# A nanobody against a phosphocarrier protein

Our target is a phosphocarrier protein from Alphaproteobacteria.

Target sequence: MTDRCVTLCNERGLHARASAKFVRLAGEFDAEVTVDKAGQSVVGTSIMGLMLLAAACGEAIRIRAEGPEAEAAVAALADLVGRGFDE

Starting nanobody, numbered sequentially rather than by an antibody scheme: QVQLQESGGGLVQAGGSLRLSCAASGRTFSINYMGWFRQAPGKEREFVAAVSTSDGITYNADSVKGRFTISRDNAKNTVSLQMNSLKPEDTAVYYCAAEVYNARTRLPYLYWGQGTQVTVSS

Backbone model:
């Protein structure tokens, strides 16, 4: 299992469009991605799952992955979050 | 395609209750989440409550915990939101949402209803 904590930096946080970008990127890897916030865990390939975390700008999430490409998935997803979902 | 139809909105006094309902139709067999979001004037749309269709686990925003209860009706394609102890701050358009997940492509898609107005007067 590979994990990384990242802080959201885009104004709207994990809103629908940002969550959709996260999900599409996560789906490119042979890895099972999970996202945690404040004791809640959701599947990283679910737009609604990500949105229900209600993660806002300045809040942290934990990206976890398991599988053959887990390290690549976490790195790419953390980078996407760090770029503010290119917003 | 999935279509969502909300019902049950209206005007209610603070402290009162309302029950919203949302019926899904169309290709509903792939729905993996159903739930409710709301948008007050001048604010962004925010999460209220959701239920996973695979395991029945429910999720509530902190602002509504203890007051709102999401449930999935016997038809499996209908969710309801019981809203108790309503406050003026709960005034918003409430939108039903459903997520459809295609396991082959591993791509989800969100469908939204038209929204139903809930107004809570003091």

Every structure we discuss, and every gain, loss or lack of change, is a computed estimate rather than a measurement.

## CDR1 and CDR3 around the target's M48

Let's begin with two replacements in the binder, G35S and L107Y. G35, in CDR1, only grazes the target's M48, while L107, in CDR3, has no lasting contact. Predicted affinity falls. The serine rests against M48 and the tyrosine reaches the target's R24, but the binder's L110 loses M48. A polar hydroxyl may be a poor neighbor for methionine, though we can't separate the two effects. We keep the starting design as the parent sequence.

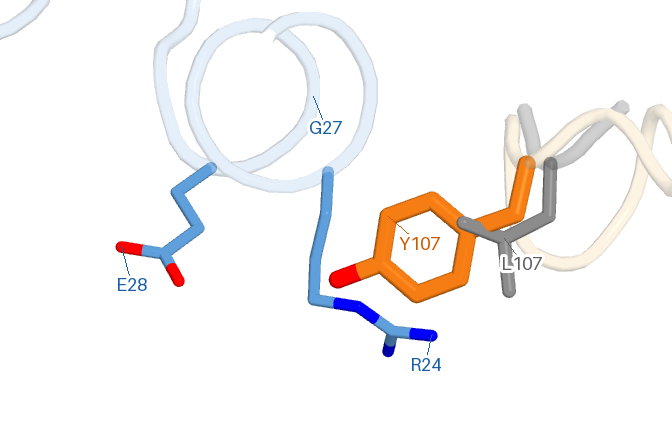
L107Y near the target's R24, G27 and E28, with the old side chain in gray, the new one in orange and target residues in blue. Dashes in these pictures mark polar contacts in a single prediction; the text goes by what most predictions agree on, which may be fewer bonds.

Step two puts tyrosines at two CDR3 positions, E99Y and P108Y. E99 hydrogen-bonds to the target's S46 and to the backbone of its I47 and M48, and P108 lies against the target's V23 and I47. The pair is predicted to destabilize the complex severely, and no reliable binding arrangement emerges. Glutamate can accept hydrogen bonds from the exposed amides at the start of a helix, a role tyrosine probably fills poorly. Losing proline may also loosen the loop.

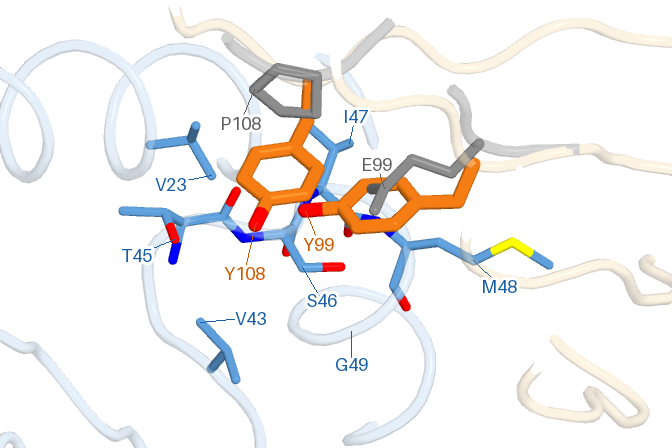
E99Y and P108Y laid onto the parent's pose, near the target's V23, S46, I47 and M48.

Now back to CDR1, with Y33F and G35A. Y33 sits against the target's M48 and L52, and G35 just brushes M48. This combination is predicted to impair binding. Phenylalanine keeps both partners, alanine meets M48, and the binder's A50 gains L52, although its L110 again loses M48. These contacts don't clearly explain the decline, and the parent sequence stands.

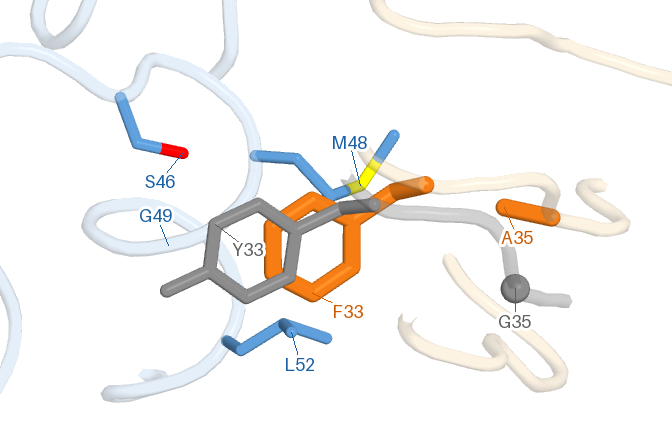
Y33F and G35A beside the target's S46, M48, G49 and L52.

Step four combines Y101F with L107Y, both in CDR3, where neither original residue holds on to the target. Predicted affinity rises. F101 still has no steady partner, but Y107 lies across the target's V23 and R24, while the binder's L110 lets go of the target's I47. A broad ring plausibly covers that helix face better than leucine does. Remember that L107Y also appeared in step one, so its companion matters. Both replacements enter the parent sequence.

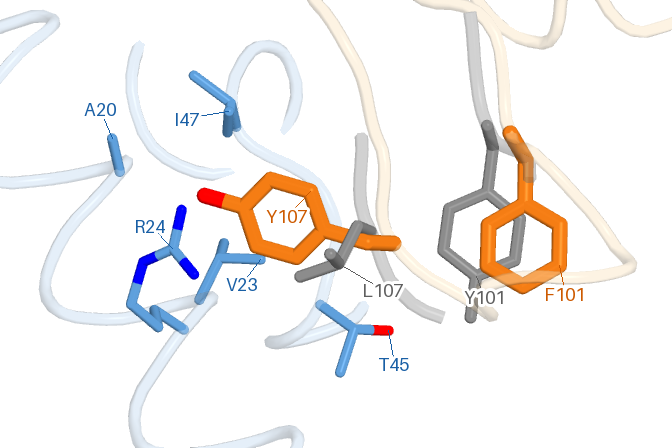
L107Y and Y101F with the target's V23, R24, T45 and I47.

## The central patch and the CDR2 flank

Next comes a single replacement, G35R, at the binder glycine that skims the target's M48. It is predicted to be very harmful, and the model can't place the binder with confidence. The likely reason is that a long, charged side chain finds neither room nor a compensating charge beside that methionine. We leave it behind.

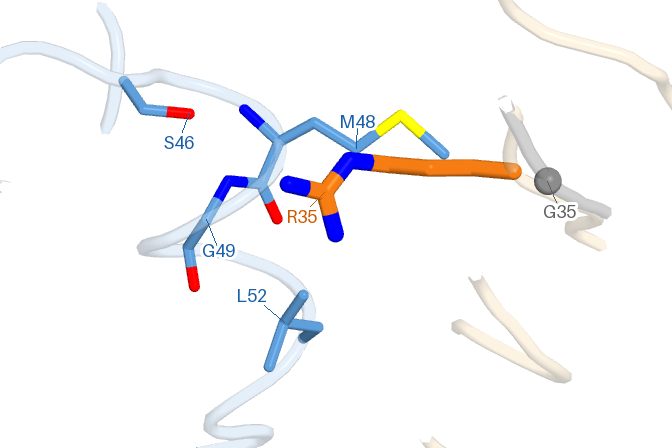
G35R laid onto the parent's pose, near the target's S46, M48, G49 and L52.

Step six shortens two binder side chains, with E99D and L110A. E99 makes its hydrogen bonds along the target's S46 to M48, and L110 touches M48. Predicted affinity decreases sharply, with no dependable docking. Notice that aspartate keeps the charge but is one carbon shorter, so it may not reach the backbone amides. The loss of leucine's bulk could contribute too.

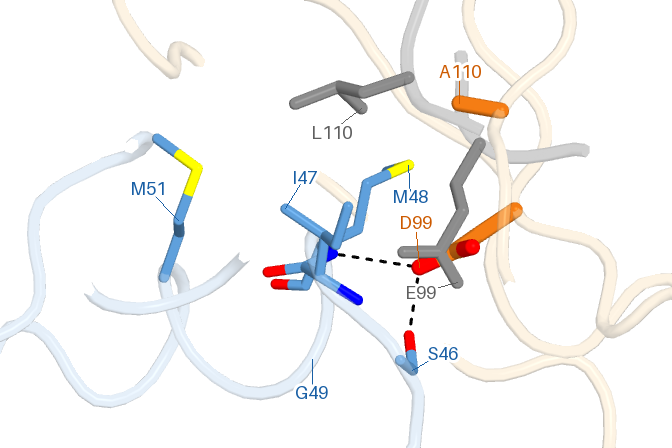
E99D and L110A beside the target's S46, I47, M48 and M51.

Take now Y59Q and Y107F. The binder's Y59, in CDR2, leans on the target's L52, and Y107 covers the target's V23 and R24. Together they are predicted to impair binding greatly. Glutamine still touches L52, but F107 holds no steady contact. That suggests the hydroxyl helps seat the ring at 107, though glutamine may also be a poorer cover for leucine. Both tyrosines stay.

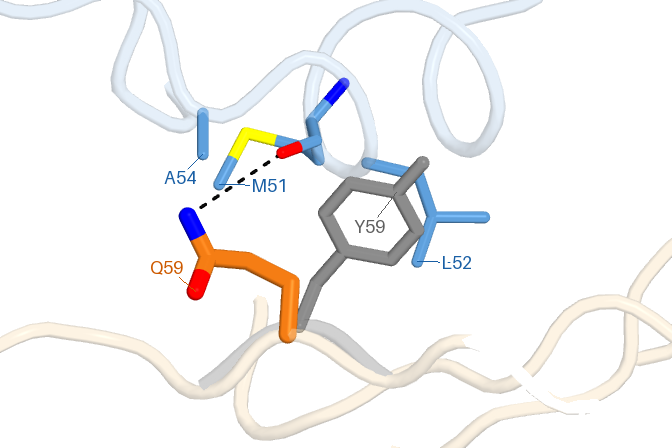
Y59Q with the old binder laid onto the new pose, near the target's M51, L52 and A54.

In step eight we have A97S and E99K. The binder's A97 touches the target's M48, close to the hydrogen bonds from E99. Predicted affinity falls steeply, and the binder's placement becomes uncertain. Lysine reverses the charge and cannot accept hydrogen bonds from backbone amides, while serine adds polarity beside the methionine. Either could be costly.

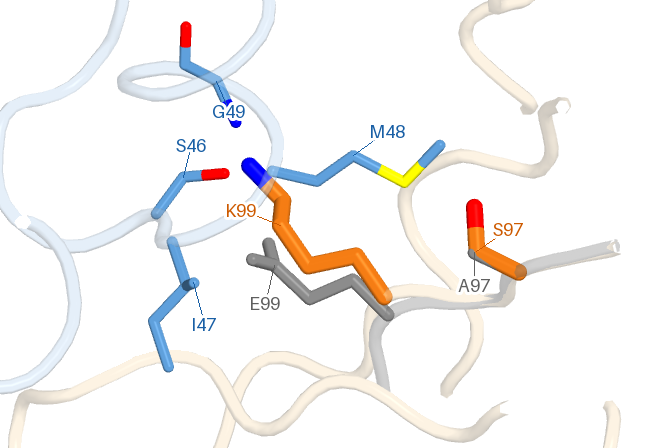
E99K and A97S laid onto the parent's pose, near the target's S46, I47, M48 and G49.

Step nine pairs A50Y with E99R. The binder's A50, in CDR2, lightly touches the target's M48 and L52, and E99 still bonds to the S46 to M48 stretch. The change is predicted to destabilize the complex badly, leaving no trustworthy pose. Arginine would offer donors where the target seems to need an acceptor, and tyrosine may crowd the space around alanine. The parent sequence is unchanged.

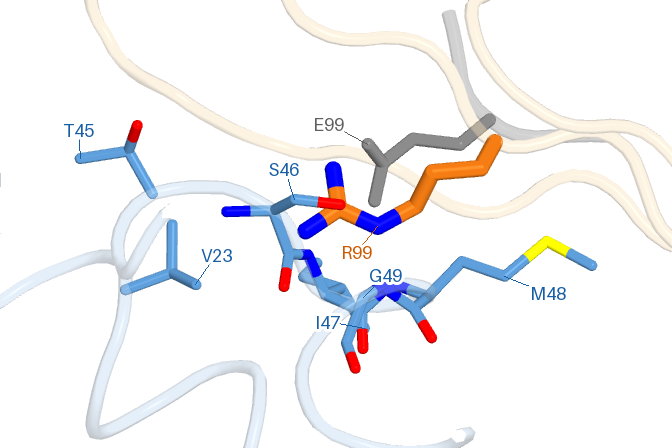
E99R laid onto the parent's pose, near the target's T45, S46, I47 and M48.

We turn to G35V and N102D. The binder's G35 has only that glancing contact with the target's M48, and N102, in CDR3, has no regular partner. This pair is predicted to improve binding. Valine nestles against M48, and the binder's F101 now meets the target's T45. D102 stays out of steady contact, and the framework residues F37 and E44 lose the target's M51 and R12 respectively, including a salt bridge to R12.

Why valine, when the variants with serine, alanine and arginine were predicted to lose affinity? It may supply enough nonpolar bulk to fill the gap without overfilling it, although N102D could share the credit. We carry both forward.

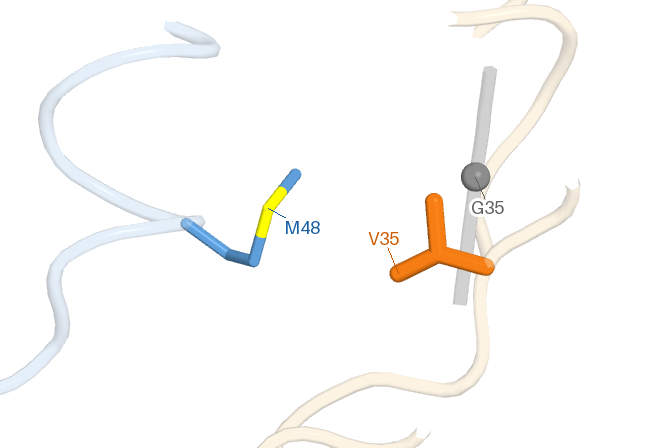
G35V beside the target's M48.

## The CDR3 edge near the target's V23 and R24

Step eleven makes Y107K and L110I. The binder's Y107 now spans the target's V23, R24 and I47, while L110 hardly reaches the target's M48. Predicted affinity drops a long way. Isoleucine does meet M48, and the binder's F47 and A50 pick up the target's M51 and L52. But K107 has no steady contact, and the binder's R106 loses the target's G27 and its hydrogen bond to the F29 backbone. A positive charge near R24, in place of a ring, may unseat this part of the loop.

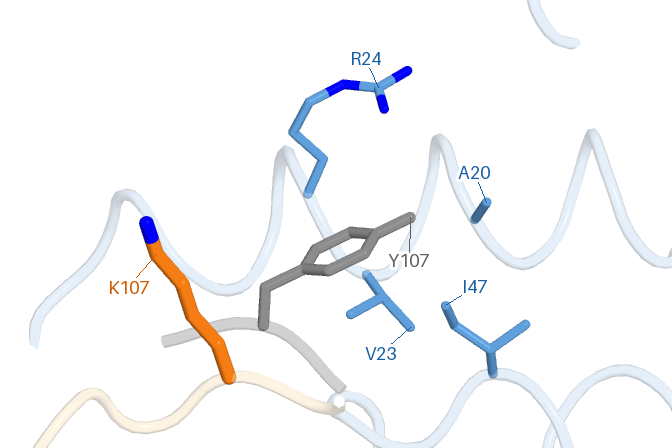
Y107K near the target's A20, V23, R24 and I47.

Next are Y59K and Y107L, replacing the binder tyrosines that cover the target's L52 and its V23, R24 and I47. They are predicted to be strongly harmful. Lysine still reaches L52, but leucine only skims V23 and R24. So being nonpolar is probably not enough at 107, though the new charge at 59 may add to the loss.

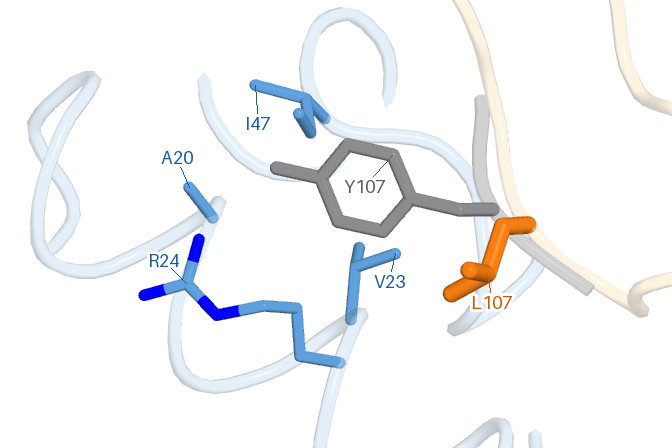
Y107L near the target's A20, V23, R24 and I47.

Step thirteen changes two binder neighbors, with R106G and Y107F. R106 touches the target's G27 and hydrogen-bonds to the backbone of G27 and F29, while Y107 lies on the adjoining helix face. Predicted affinity decreases greatly. Neither new residue keeps a steady contact. Elsewhere the binder's N32 bonds to the target's S46, and the framework regains the target's M51 and R12, apparently without making up the difference. Arginine's long reach to backbone carbonyls probably helps pin this edge. We keep the parent sequence.

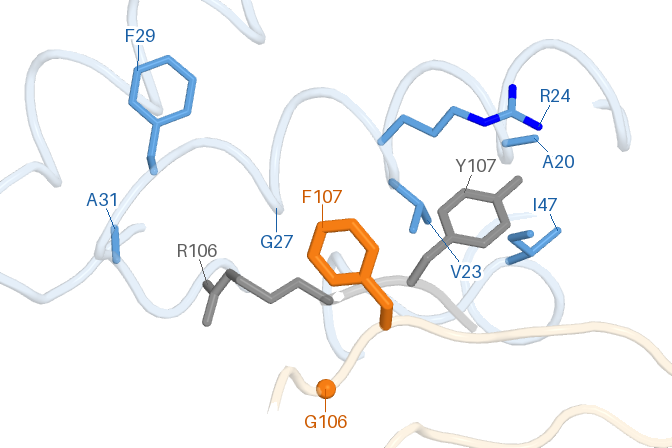
Y107F and R106G near the target's V23, R24, G27 and F29.

## The target's loop at T45 and S46

Now consider N32Y on its own. This CDR1 asparagine only just touches the target's S46. The replacement is predicted to stabilize the complex. Tyrosine lies against the target's V43 and S46 and hydrogen-bonds to its T45, and the binder's R106 gains a bond to the backbone of the target's A31. Here we can credit one replacement, and the likely reason is that tyrosine offers both a ring for packing and a polar tip. It joins the parent sequence.

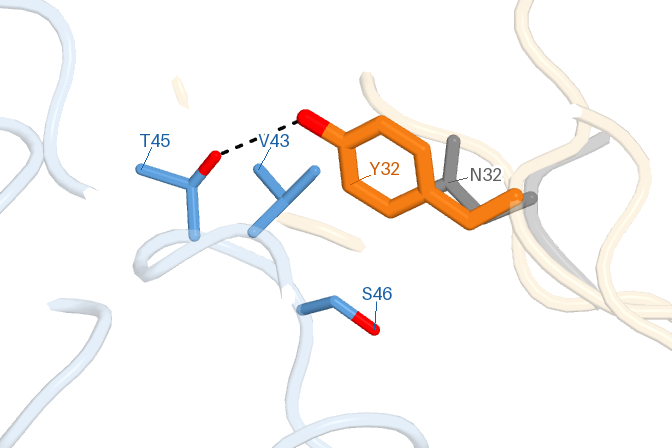
N32Y beside the target's V43, T45 and S46.

Step fifteen combines Y32V and E99D. The binder's Y32 holds the target's V43, T45 and S46, and E99 bonds along S46 to M48. Predicted affinity falls heavily, and no convincing complex forms in the model. Valine has neither the reach nor the hydroxyl of tyrosine, and aspartate may again be too short, so both holds on this loop are probably weakened.

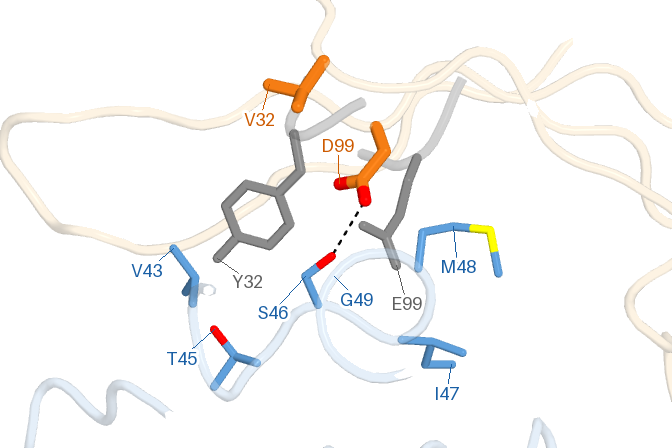
E99D and Y32V laid out with the target's V43, T45, S46, I47 and M48.

Then we have Y32R and P108S. Y32 engages that same target patch, and the binder's P108 rests on the target's V23, T45 and I47. These are predicted to impair binding severely. Arginine merely brushes the patch, while serine keeps I47 and bonds to the T45 backbone. The binder's A50 gains the target's L52, but its Y59 loses a hydrogen bond to the target's Q40, and its Y107 loses V23. Trading two rings for more flexible, polar residues probably costs close packing. Neither is kept.

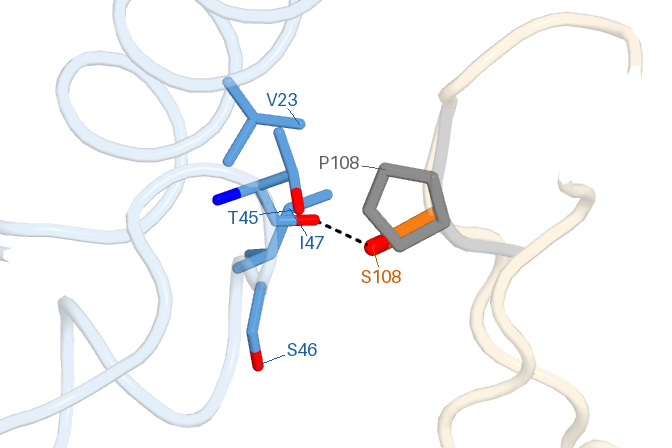
P108S near the target's V23, T45, S46 and I47.

## The interface as a whole

The best design is therefore the one from step fourteen, carrying N32Y, G35V, Y101F, N102D and L107Y. Its interface is modelled with confidence, and its predicted affinity is far above that of the start.

Final sequence: QVQLQESGGGLVQAGGSLRLSCAASGRTFSIYYMVWFRQAPGKEREFVAAVSTSDGITYNADSVKGRFTISRDNAKNTVSLQMNSLKPEDTAVYYCAAEVFDARTRYPYLYWGQGTQVTVSS

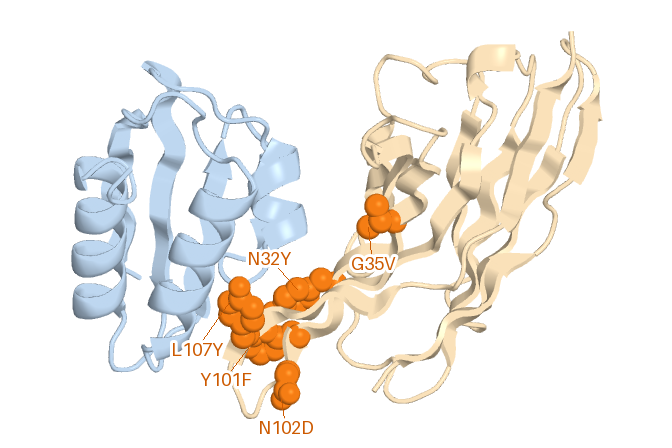
The final complex, with the target in pale blue, the binder in pale orange and the side chains that differ from the start as orange spheres.

So what does this target want? At the center, the predictions favor the binder's E99, accepting hydrogen bonds from the target's S46 and the backbone of I47 and M48. Every variant lacking it loses a reliable pose, though each carries a second replacement. Around it, they favor nonpolar cover for the target's M48 and L52, supplied by a compact valine at binder position 35 and the rings of Y33, F47 and Y59.

At the edges, they favor the binder's Y32 and F101 by the target's T45, its Y107 and P108 over the target's V23 and I47, and its R106 reaching the backbone around the target's G27 to A31. The framework contacts with the target's R12 and M51 appear dispensable.

The predictions argue against shortening or reversing the charge at binder position 99, and against a large charged residue at 35. With the caution that these changes came in pairs, they also disfavor giving up the tyrosines at 32, 59 and 107, the arginine at 106 or the proline at 108.